# Fitting an antibody to a DNA ligase BRCT domain

A glutamate near the start of a helix, with another glutamate and an aspartate just before it, marks this site on the BRCT domain of DNA ligase from Salinispora tropica. The binder is an antibody Fv, made of heavy-chain and light-chain variable domains. Every structure and outcome here comes from computer prediction, and none from laboratory measurement.

Target sequence: QGPRPLEGVTVVVTGTLAGYSRDQAAEAIQSRGGKVTGSVSKKTAFVVVGDNPGTKAEKAAGLKVPVLDEEGFQVLLDAGPEAARAVARV

Starting design: VH: QVQLVQSGAEVKKPGASVKVSCKASGYTFTILFMHWVRQAPGQGLEWMGYIHPTNGVISYHQNFKDRVTMTRDTSISTAYMELSRLRSDDTAVYYCARLSISITLPNSPAIWGQGTTVTVSS VL: DIVMSQSPSSLSASVGDRVTITCKSSQSLSWNFLGKKSLAWYQQKPGKSPKLLIYWVDERASGVPDRFSGSGSGTDFTLTISSLQPEDFATYYCQQVSEHYTFGQGTKLEIK

The predicted pose of the binder on its target:
Amino acid sequence: QGPRPLEGVTVVVTGTLAGYSRDQAAEAIQSRGGKVTGSVSKKTAFVVVGDNPGTKAEKAAGLKVPVLDEEGFQVLLDAGPEAARAVARV
Amino acid sequence: QVQLVQSGAEVKKPGASVKVSCKASGYTFTILFMHWVRQAPGQGLEWMGYIHPTNGVISYHQNFKDRVTMTRDTSISTAYMELSRLRSDDTAVYYCARLSISITLPNSPAIWGQGTTVTVSS
Amino acid sequence: DIVMSQSPSSLSASVGDRVTITCKSSQSLSWNFLGKKSLAWYQQKPGKSPKLLIYWVDERASGVPDRFSGSGSGTDFTLTISSLQPEDFATYYCQQVSEHYTFGQGTKLEIK
């Protein structure tokens, strides 16, 4: 319905975010045309890590998938994937 | 360059409300959580809550959740904290602050407003 | 909420002294994806806003002198000033940044 700035962007969210519940984070991504998946793969554009992120953060590092913390996630939501990639940790 | 500039001192009577503003400047589209922290005279720092400036989602400390309202106006980059049903022990300096510590946003240190003194007296 | 308990509540020291301030959390703190616990230290001088010194237990913020260091494990955390300078007389707070961002009650460091 609205703009889809995250079309074609697949995101994994792991750990606990301060400002988003799991469902809220998913809705924020999906409402912008993005996809949320449970597993990190080569097709994953970003992994968003909250507190206590577990093994998915390690997998992101191994596959060199860009990592965003919660502030980086806000950049993704507000400014799109190019801006997020510029701040992401690889 | 990044600044948080707060509204001026307030004197209130018990039972009234106070609304403190915090204007952010010096950074562009990057959205950072806005926190509110207060400090009573001679006392320590007390975290009150935060607001996400972009989506307006809030989280309040339970000690304040019945009396505090945090809002923002993104068109003027300003956050607000309103505390109602004031008591004399609400006398304090009220700070807005960016308390986020980010690994993905370089040079994103904690930044505090100058503080707003609120005095509640009969 | 996680309660942060600081000790001592105040201390007196001389320029050049080594000073240690401790902070204990009521439960284990969260950690970031680099494996560091979500614990910060702030300095506050009278009439001024707090200033971040240390984050993630042991990382110095930009511009903080290397005489400030942090350490800790489990629920016990420490701020150390290795050689106290005149400008270090202030109140110090620990803060957990994992849930509701609570502060310790503060430690006032005074000149002897």

Numbering runs sequentially along each chain and follows no antibody scheme. At the start, the first and third heavy-chain binding loops, CDR-H1 and CDR-H3, meet around that glutamate, target Glu71. CDR-H3 also hydrogen-bonds to target Asp69, while the light-chain loop CDR-L1 reaches target Asp51 and Asn52.

## CDR-H1 and CDR-H2 along the helix

What happens with heavy-chain Thr54→Gly/Val57→Asn? Predicted binding is stronger, and this design becomes the current lead. Valine only grazes target Gly19, whereas the asparagine amide hydrogen-bonds to that residue's backbone and to target Gln24. Heavy-chain position 54 has little contact before or after. The new polar bonds are a plausible source of the gain, although the two changes are not tested separately.

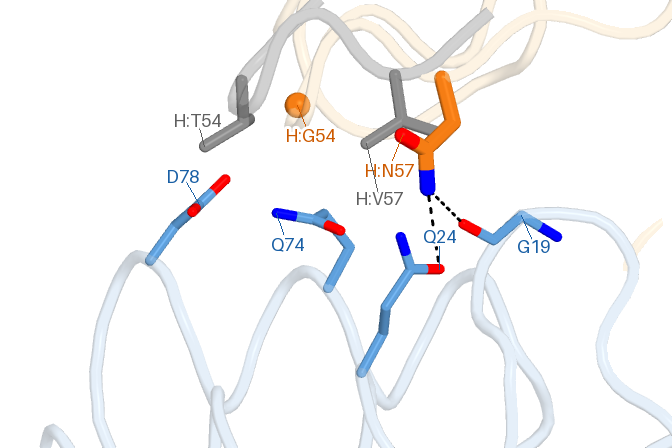
Heavy-chain Thr54→Gly/Val57→Asn, with old side chains in gray, new ones in orange, and target Gly19, Gln24, Gln74 and Asp78 in blue. The close-ups each come from a single predicted structure, whose polar contacts are dashed; the description keeps to bonds found in a majority of the models.

How does the current lead respond to heavy-chain Ile31→Pro/Gly54→Leu? The design scores far below it and is set aside. The isoleucine rests against target Glu71, Gln74 and Val75, but the altered antibody cannot be placed reliably, so there are no new contacts to compare. Proline might distort its loop, or leucine might crowd the interface.

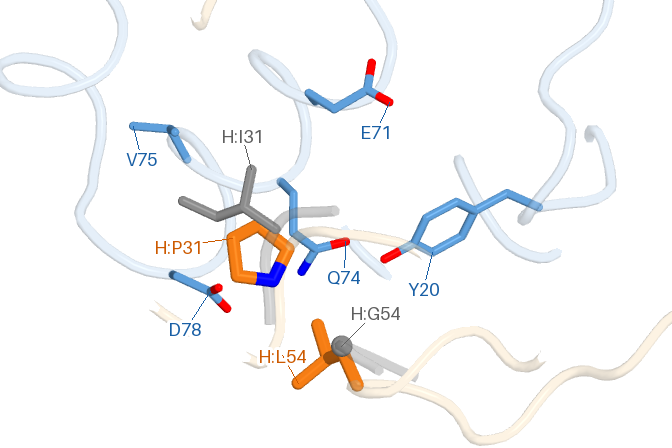
Heavy-chain Ile31→Pro/Gly54→Leu with target Tyr20, Glu71, Gln74, Val75 and Asp78.

What about heavy-chain His52→Ser alone? This change is predicted to destabilize the complex severely, so histidine stays. Its ring lies against target Tyr20 and Gln74 and hydrogen-bonds to the latter. With serine, no dependable arrangement emerges. A small hydroxyl side chain probably cannot replace a ring that both fills space and reaches a polar partner.

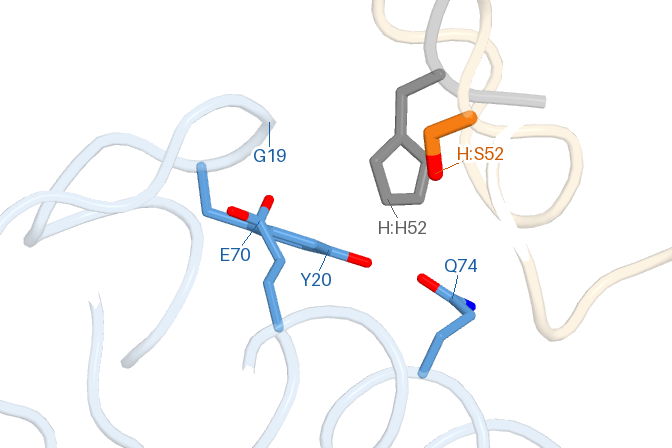
Heavy-chain His52→Ser with target Gly19, Tyr20, Glu70 and Gln74.

Does heavy-chain Ile31→Lys help or hurt? Predicted binding is much weaker, and the current lead is unchanged. Isoleucine's fit against target Glu71, Gln74 and Val75 gives way to a complex with no trustworthy geometry. Despite the acids nearby, this position seems to need nonpolar packing, perhaps because covering a charged group strips it of water.

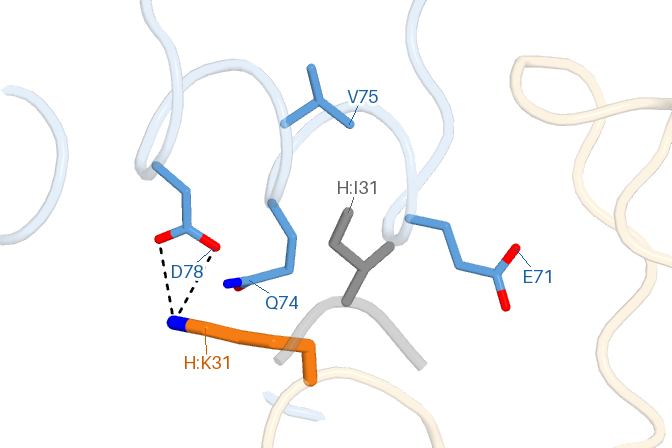
Heavy-chain Ile31→Lys with target Glu71, Gln74, Val75 and Asp78.

What comes of pairing heavy-chain Leu32→Tyr with light-chain Ser38→Lys? The pair is predicted to stabilize the complex, and both changes are carried forward. Tyrosine leans on target Glu71 as leucine does, and neither light-chain side chain keeps a lasting target contact here. Elsewhere, heavy-chain Ser100 gains a hydrogen bond to target Glu71, and a backbone bond to target Asn52 passes from light-chain Trp31 to light-chain Ser30. Other contacts come and go, so neither change can claim the benefit alone.

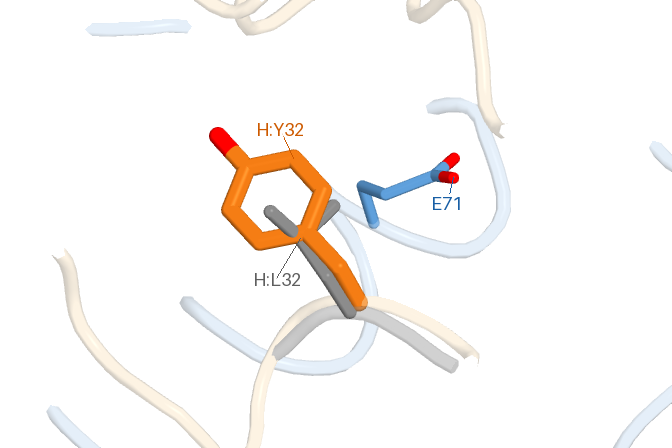
Heavy-chain Leu32→Tyr beside target Glu71.

## CDR-H3 and the surrounding loops

Where does heavy-chain Pro109→Lys leave the design? It scores above the current lead and replaces it. Neither residue touches the target consistently from this CDR-H3 position, and heavy-chain Ile31 even loses contact with target Val75, so the contacts do not explain the result. Altered loop flexibility or added positive charge facing an acidic target might contribute.

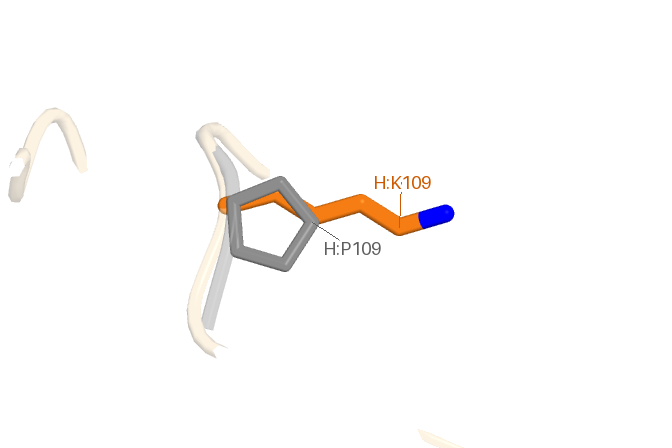
Heavy-chain Pro109→Lys, with no target residue near enough to draw.

Back in CDR-H2, what does heavy-chain Gly54→Lys/Asn55→Ser do? It weakens predicted binding and is dropped. Unlike glycine, lysine settles against target Gln74 and forms a salt bridge with target Asp78. Serine, however, gives up asparagine's hydrogen bond to the target Gly19 backbone and its packing against target Tyr20, while heavy-chain Tyr50 lets go of target Ala18. The losses along this target loop appear to outweigh the new charge pair.

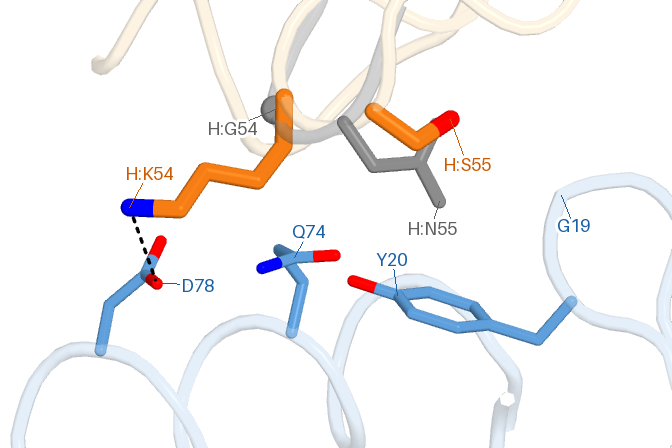
Heavy-chain Gly54→Lys/Asn55→Ser with target Gly19, Tyr20, Gln74 and Asp78.

How does heavy-chain Ser100→Gly/Ile103→Leu fare in CDR-H3? It scores below the current lead, which stands. Glycine has no hydroxyl to keep serine's hydrogen bond to target Glu71. Leucine preserves the backbone bonds to target Asp69 and Arg89 but loses isoleucine's packing against the arginine. Neighboring heavy-chain Thr104 also loses its hold on target Gly72 and Val87. Either change could be loosening the loop.

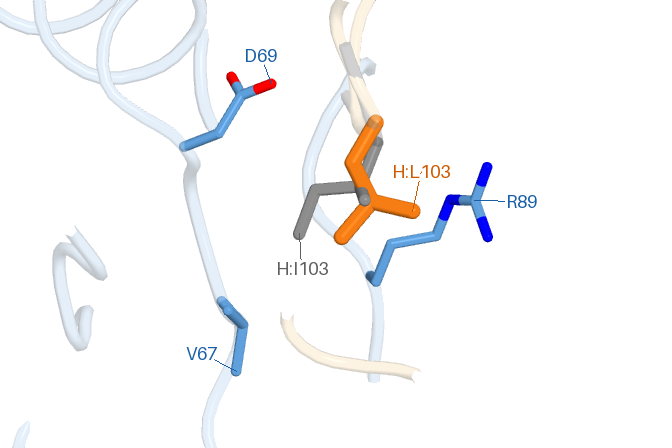
Heavy-chain Ile103→Leu with target Val67, Asp69 and Arg89.

What if heavy-chain Asn55→Thr accompanies light-chain Trp31→Lys? Together they are predicted to destabilize the complex, and neither is kept. Threonine reproduces asparagine's contacts with target Gly19 and Tyr20. In CDR-L1, tryptophan covers target Val49, Gly50 and Asp51, whereas lysine bonds through its backbone to target Asn52. Losing the broad aromatic surface is a likely cost, although a share from the heavy-chain change cannot be excluded.

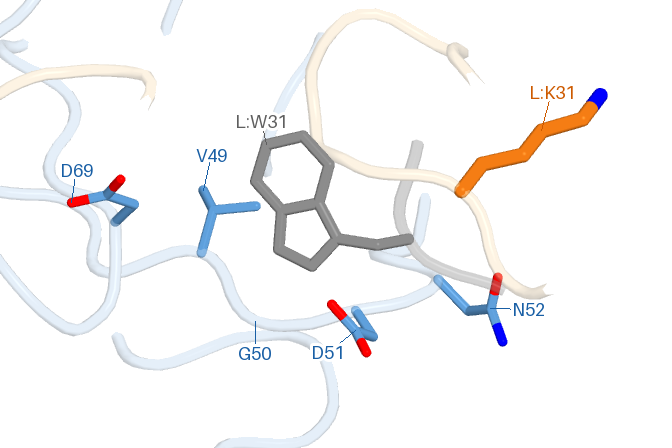
Light-chain Trp31→Lys with target Val49, Gly50, Asp51, Asn52 and Asp69.

## Around the target's acidic side chains

What is the effect of heavy-chain Ser102→Thr/Leu105→Tyr? Predicted binding is weaker, so the current lead remains. In CDR-H3, serine hydrogen-bonds to target Asp69 and sits against target Glu71, while threonine scarcely meets either. Tyrosine trades leucine's packing against target Glu71 and Val87 for a backbone bond to the valine. Heavy-chain Thr104 also loses packing against target Leu68 and Asp69, suggesting that this stretch has little room for added bulk.

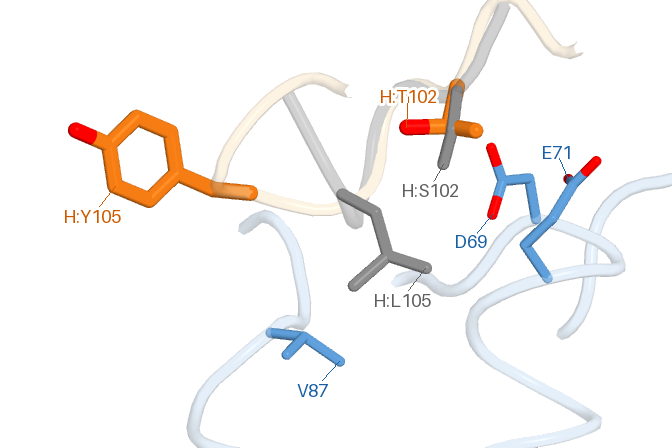
Heavy-chain Ser102→Thr/Leu105→Tyr with target Asp69, Glu71 and Val87.

And heavy-chain Ser102→Ile by itself? This design falls far below the current lead and is discarded. Isoleucine touches target Asp69 but cannot supply serine's hydrogen bond, and heavy-chain Ile31 and Tyr32 both come away from target Glu71. A new salt bridge from light-chain Lys38 to target Asp69 does not compensate. Threonine and isoleucine both branch close to the backbone, so serine's small size may matter along with its hydroxyl.

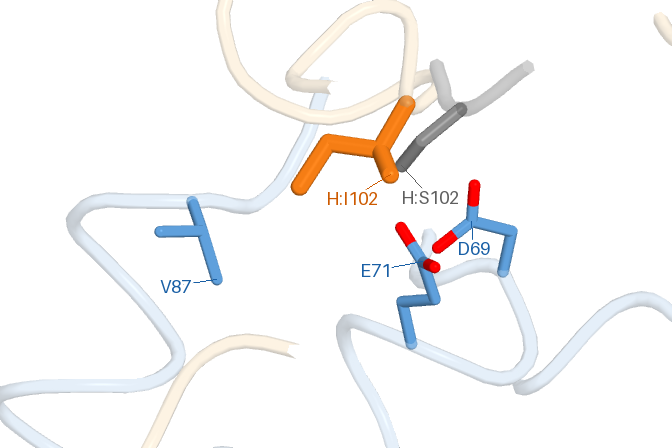
Heavy-chain Ser102→Ile with target Asp69, Glu71 and Val87.

What follows from light-chain Glu99→Lys? Predicted binding is about the same, and the change is not adopted. This CDR-L3 glutamate sits near target Asp51, another negative charge. Lysine removes that pairing but hardly reaches the aspartate. The repulsion may be mild to begin with, perhaps because water screens it.

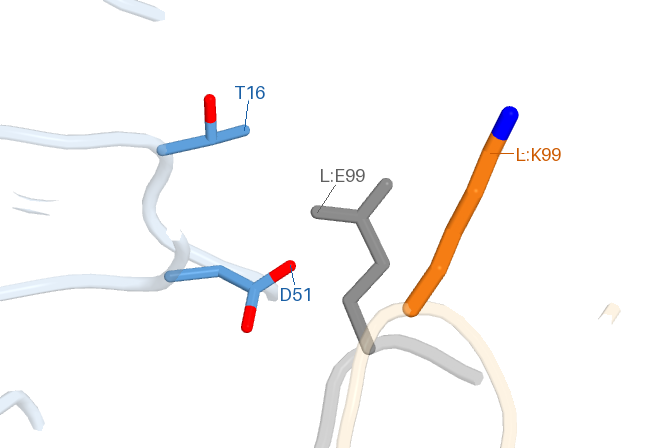
Light-chain Glu99→Lys with target Thr16 and Asp51.

How does heavy-chain Ser100→Lys compare? It is predicted to stabilize the complex, and the design takes over as the current lead. Serine's hydrogen bond to target Glu71 becomes a salt bridge, with the long lysine side chain also lying against the glutamate. Heavy-chain Thr30 gains a hydrogen bond to target Asp78, although some contacts elsewhere lapse. The positive charge probably pays here because it directly reaches an acidic partner.

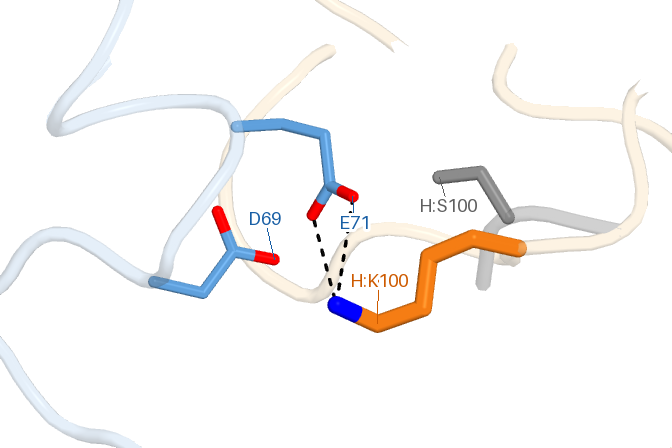
Heavy-chain Ser100→Lys with target Asp69 and Glu71.

## The surface around target Gln74

What does heavy-chain Ile31→Val/Asn55→Glu bring? The design scores below the current lead and goes no further. The shorter valine keeps target Glu71 and Val75 but misses target Gln74. Glutamate hydrogen-bonds to target Tyr20 but loses the bond to the target Gly19 backbone, possibly because it lacks asparagine's donor group. Heavy-chain His52 and Asn57 lose contacts too, so the cost could lie in either loop.

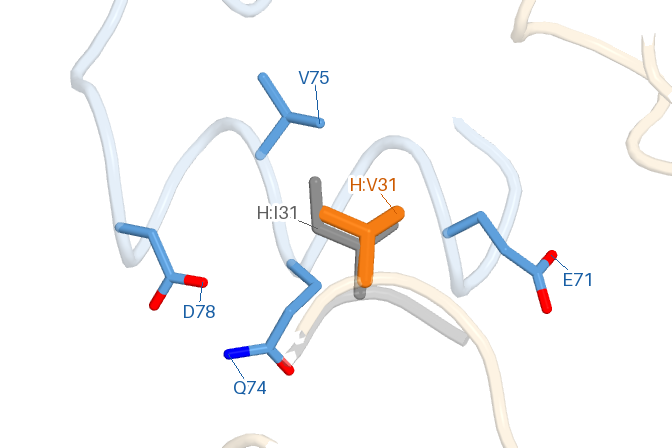
Heavy-chain Ile31→Val with target Glu71, Gln74, Val75 and Asp78.

What happens when heavy-chain Gly54→Thr restores the starting residue? The design scores about level with the current lead, and glycine stays. Threonine touches and hydrogen-bonds to target Gln74, which glycine only brushes. In exchange, heavy-chain His52 loses packing against target Gln74, and heavy-chain Asn55 against target Tyr20. The tie suggests that heavy-chain Val57→Asn supplies the earlier paired gain, although the surrounding sequence now differs.

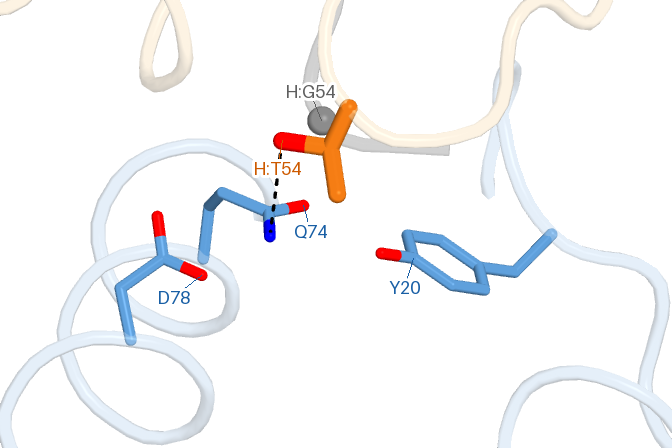
Heavy-chain Gly54→Thr with target Tyr20, Gln74 and Asp78.

How does the interface take heavy-chain Ile31→Trp? Predicted binding is essentially unchanged, and isoleucine is retained. Tryptophan keeps the packing against target Gln74 and Val75, gives up target Glu71 and adds a hydrogen bond to target Asp78. The position apparently accepts a much larger side chain when that side chain is mostly nonpolar.

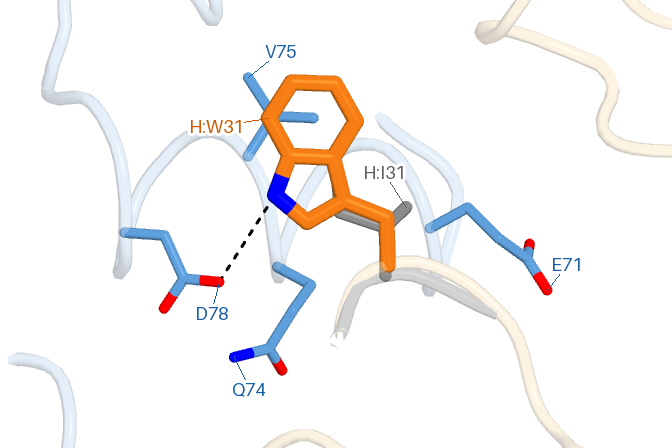
Heavy-chain Ile31→Trp with target Glu71, Gln74, Val75 and Asp78.

## The whole interface

The best design overall carries heavy-chain Leu32→Tyr/Thr54→Gly/Val57→Asn/Ser100→Lys/Pro109→Lys and light-chain Ser38→Lys. It scores far above the starting design, and its interface is predicted with confidence.

Final design: VH: QVQLVQSGAEVKKPGASVKVSCKASGYTFTIYFMHWVRQAPGQGLEWMGYIHPGNGNISYHQNFKDRVTMTRDTSISTAYMELSRLRSDDTAVYYCARLKISITLPNSKAIWGQGTTVTVSS VL: DIVMSQSPSSLSASVGDRVTITCKSSQSLSWNFLGKKKLAWYQQKPGKSPKLLIYWVDERASGVPDRFSGSGSGTDFTLTISSLQPEDFATYYCQQVSEHYTFGQGTKLEIK

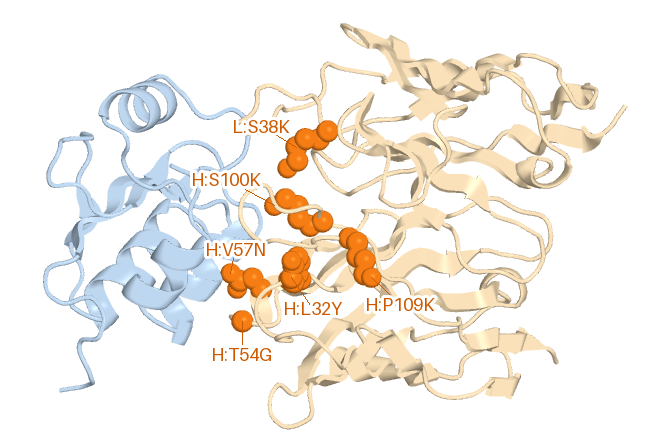
The final complex, with the target in pale blue, the binder in pale orange, and side chains that differ from the start as orange spheres.

At the acidic center, the predictions favor precisely placed partners: heavy-chain Lys100 for target Glu71, and the small hydroxyl side chains of heavy-chain Ser102 and Thr104 for target Asp69. Heavy-chain Tyr32, Ile103 and Leu105 pack around these acids. Along the helix, heavy-chain position 31 does best with a sizable hydrophobic residue, either isoleucine or tryptophan.

Toward target Gly19 and Tyr20, the favored residues are heavy-chain His52, whose ring also reaches target Gln74, and neutral hydrogen-bonding side chains such as heavy-chain Asn55 and Asn57. On the other flank, aromatic light-chain Trp31 and Phe33 cover the surface around target Val49 and Asn52, and light-chain Lys38 pairs with target Asp51 in the final model. Heavy-chain Lys109 is favored without any steady contact.

The predictions argue most clearly against heavy-chain lysine at 31, serine at 52 and isoleucine at 102. Paired changes also caution against proline at heavy-chain 31 and against removing light-chain Trp31. Even on this acidic target, they favor added positive charge only at certain positions, where it leaves the main packing and hydrogen bonds in place.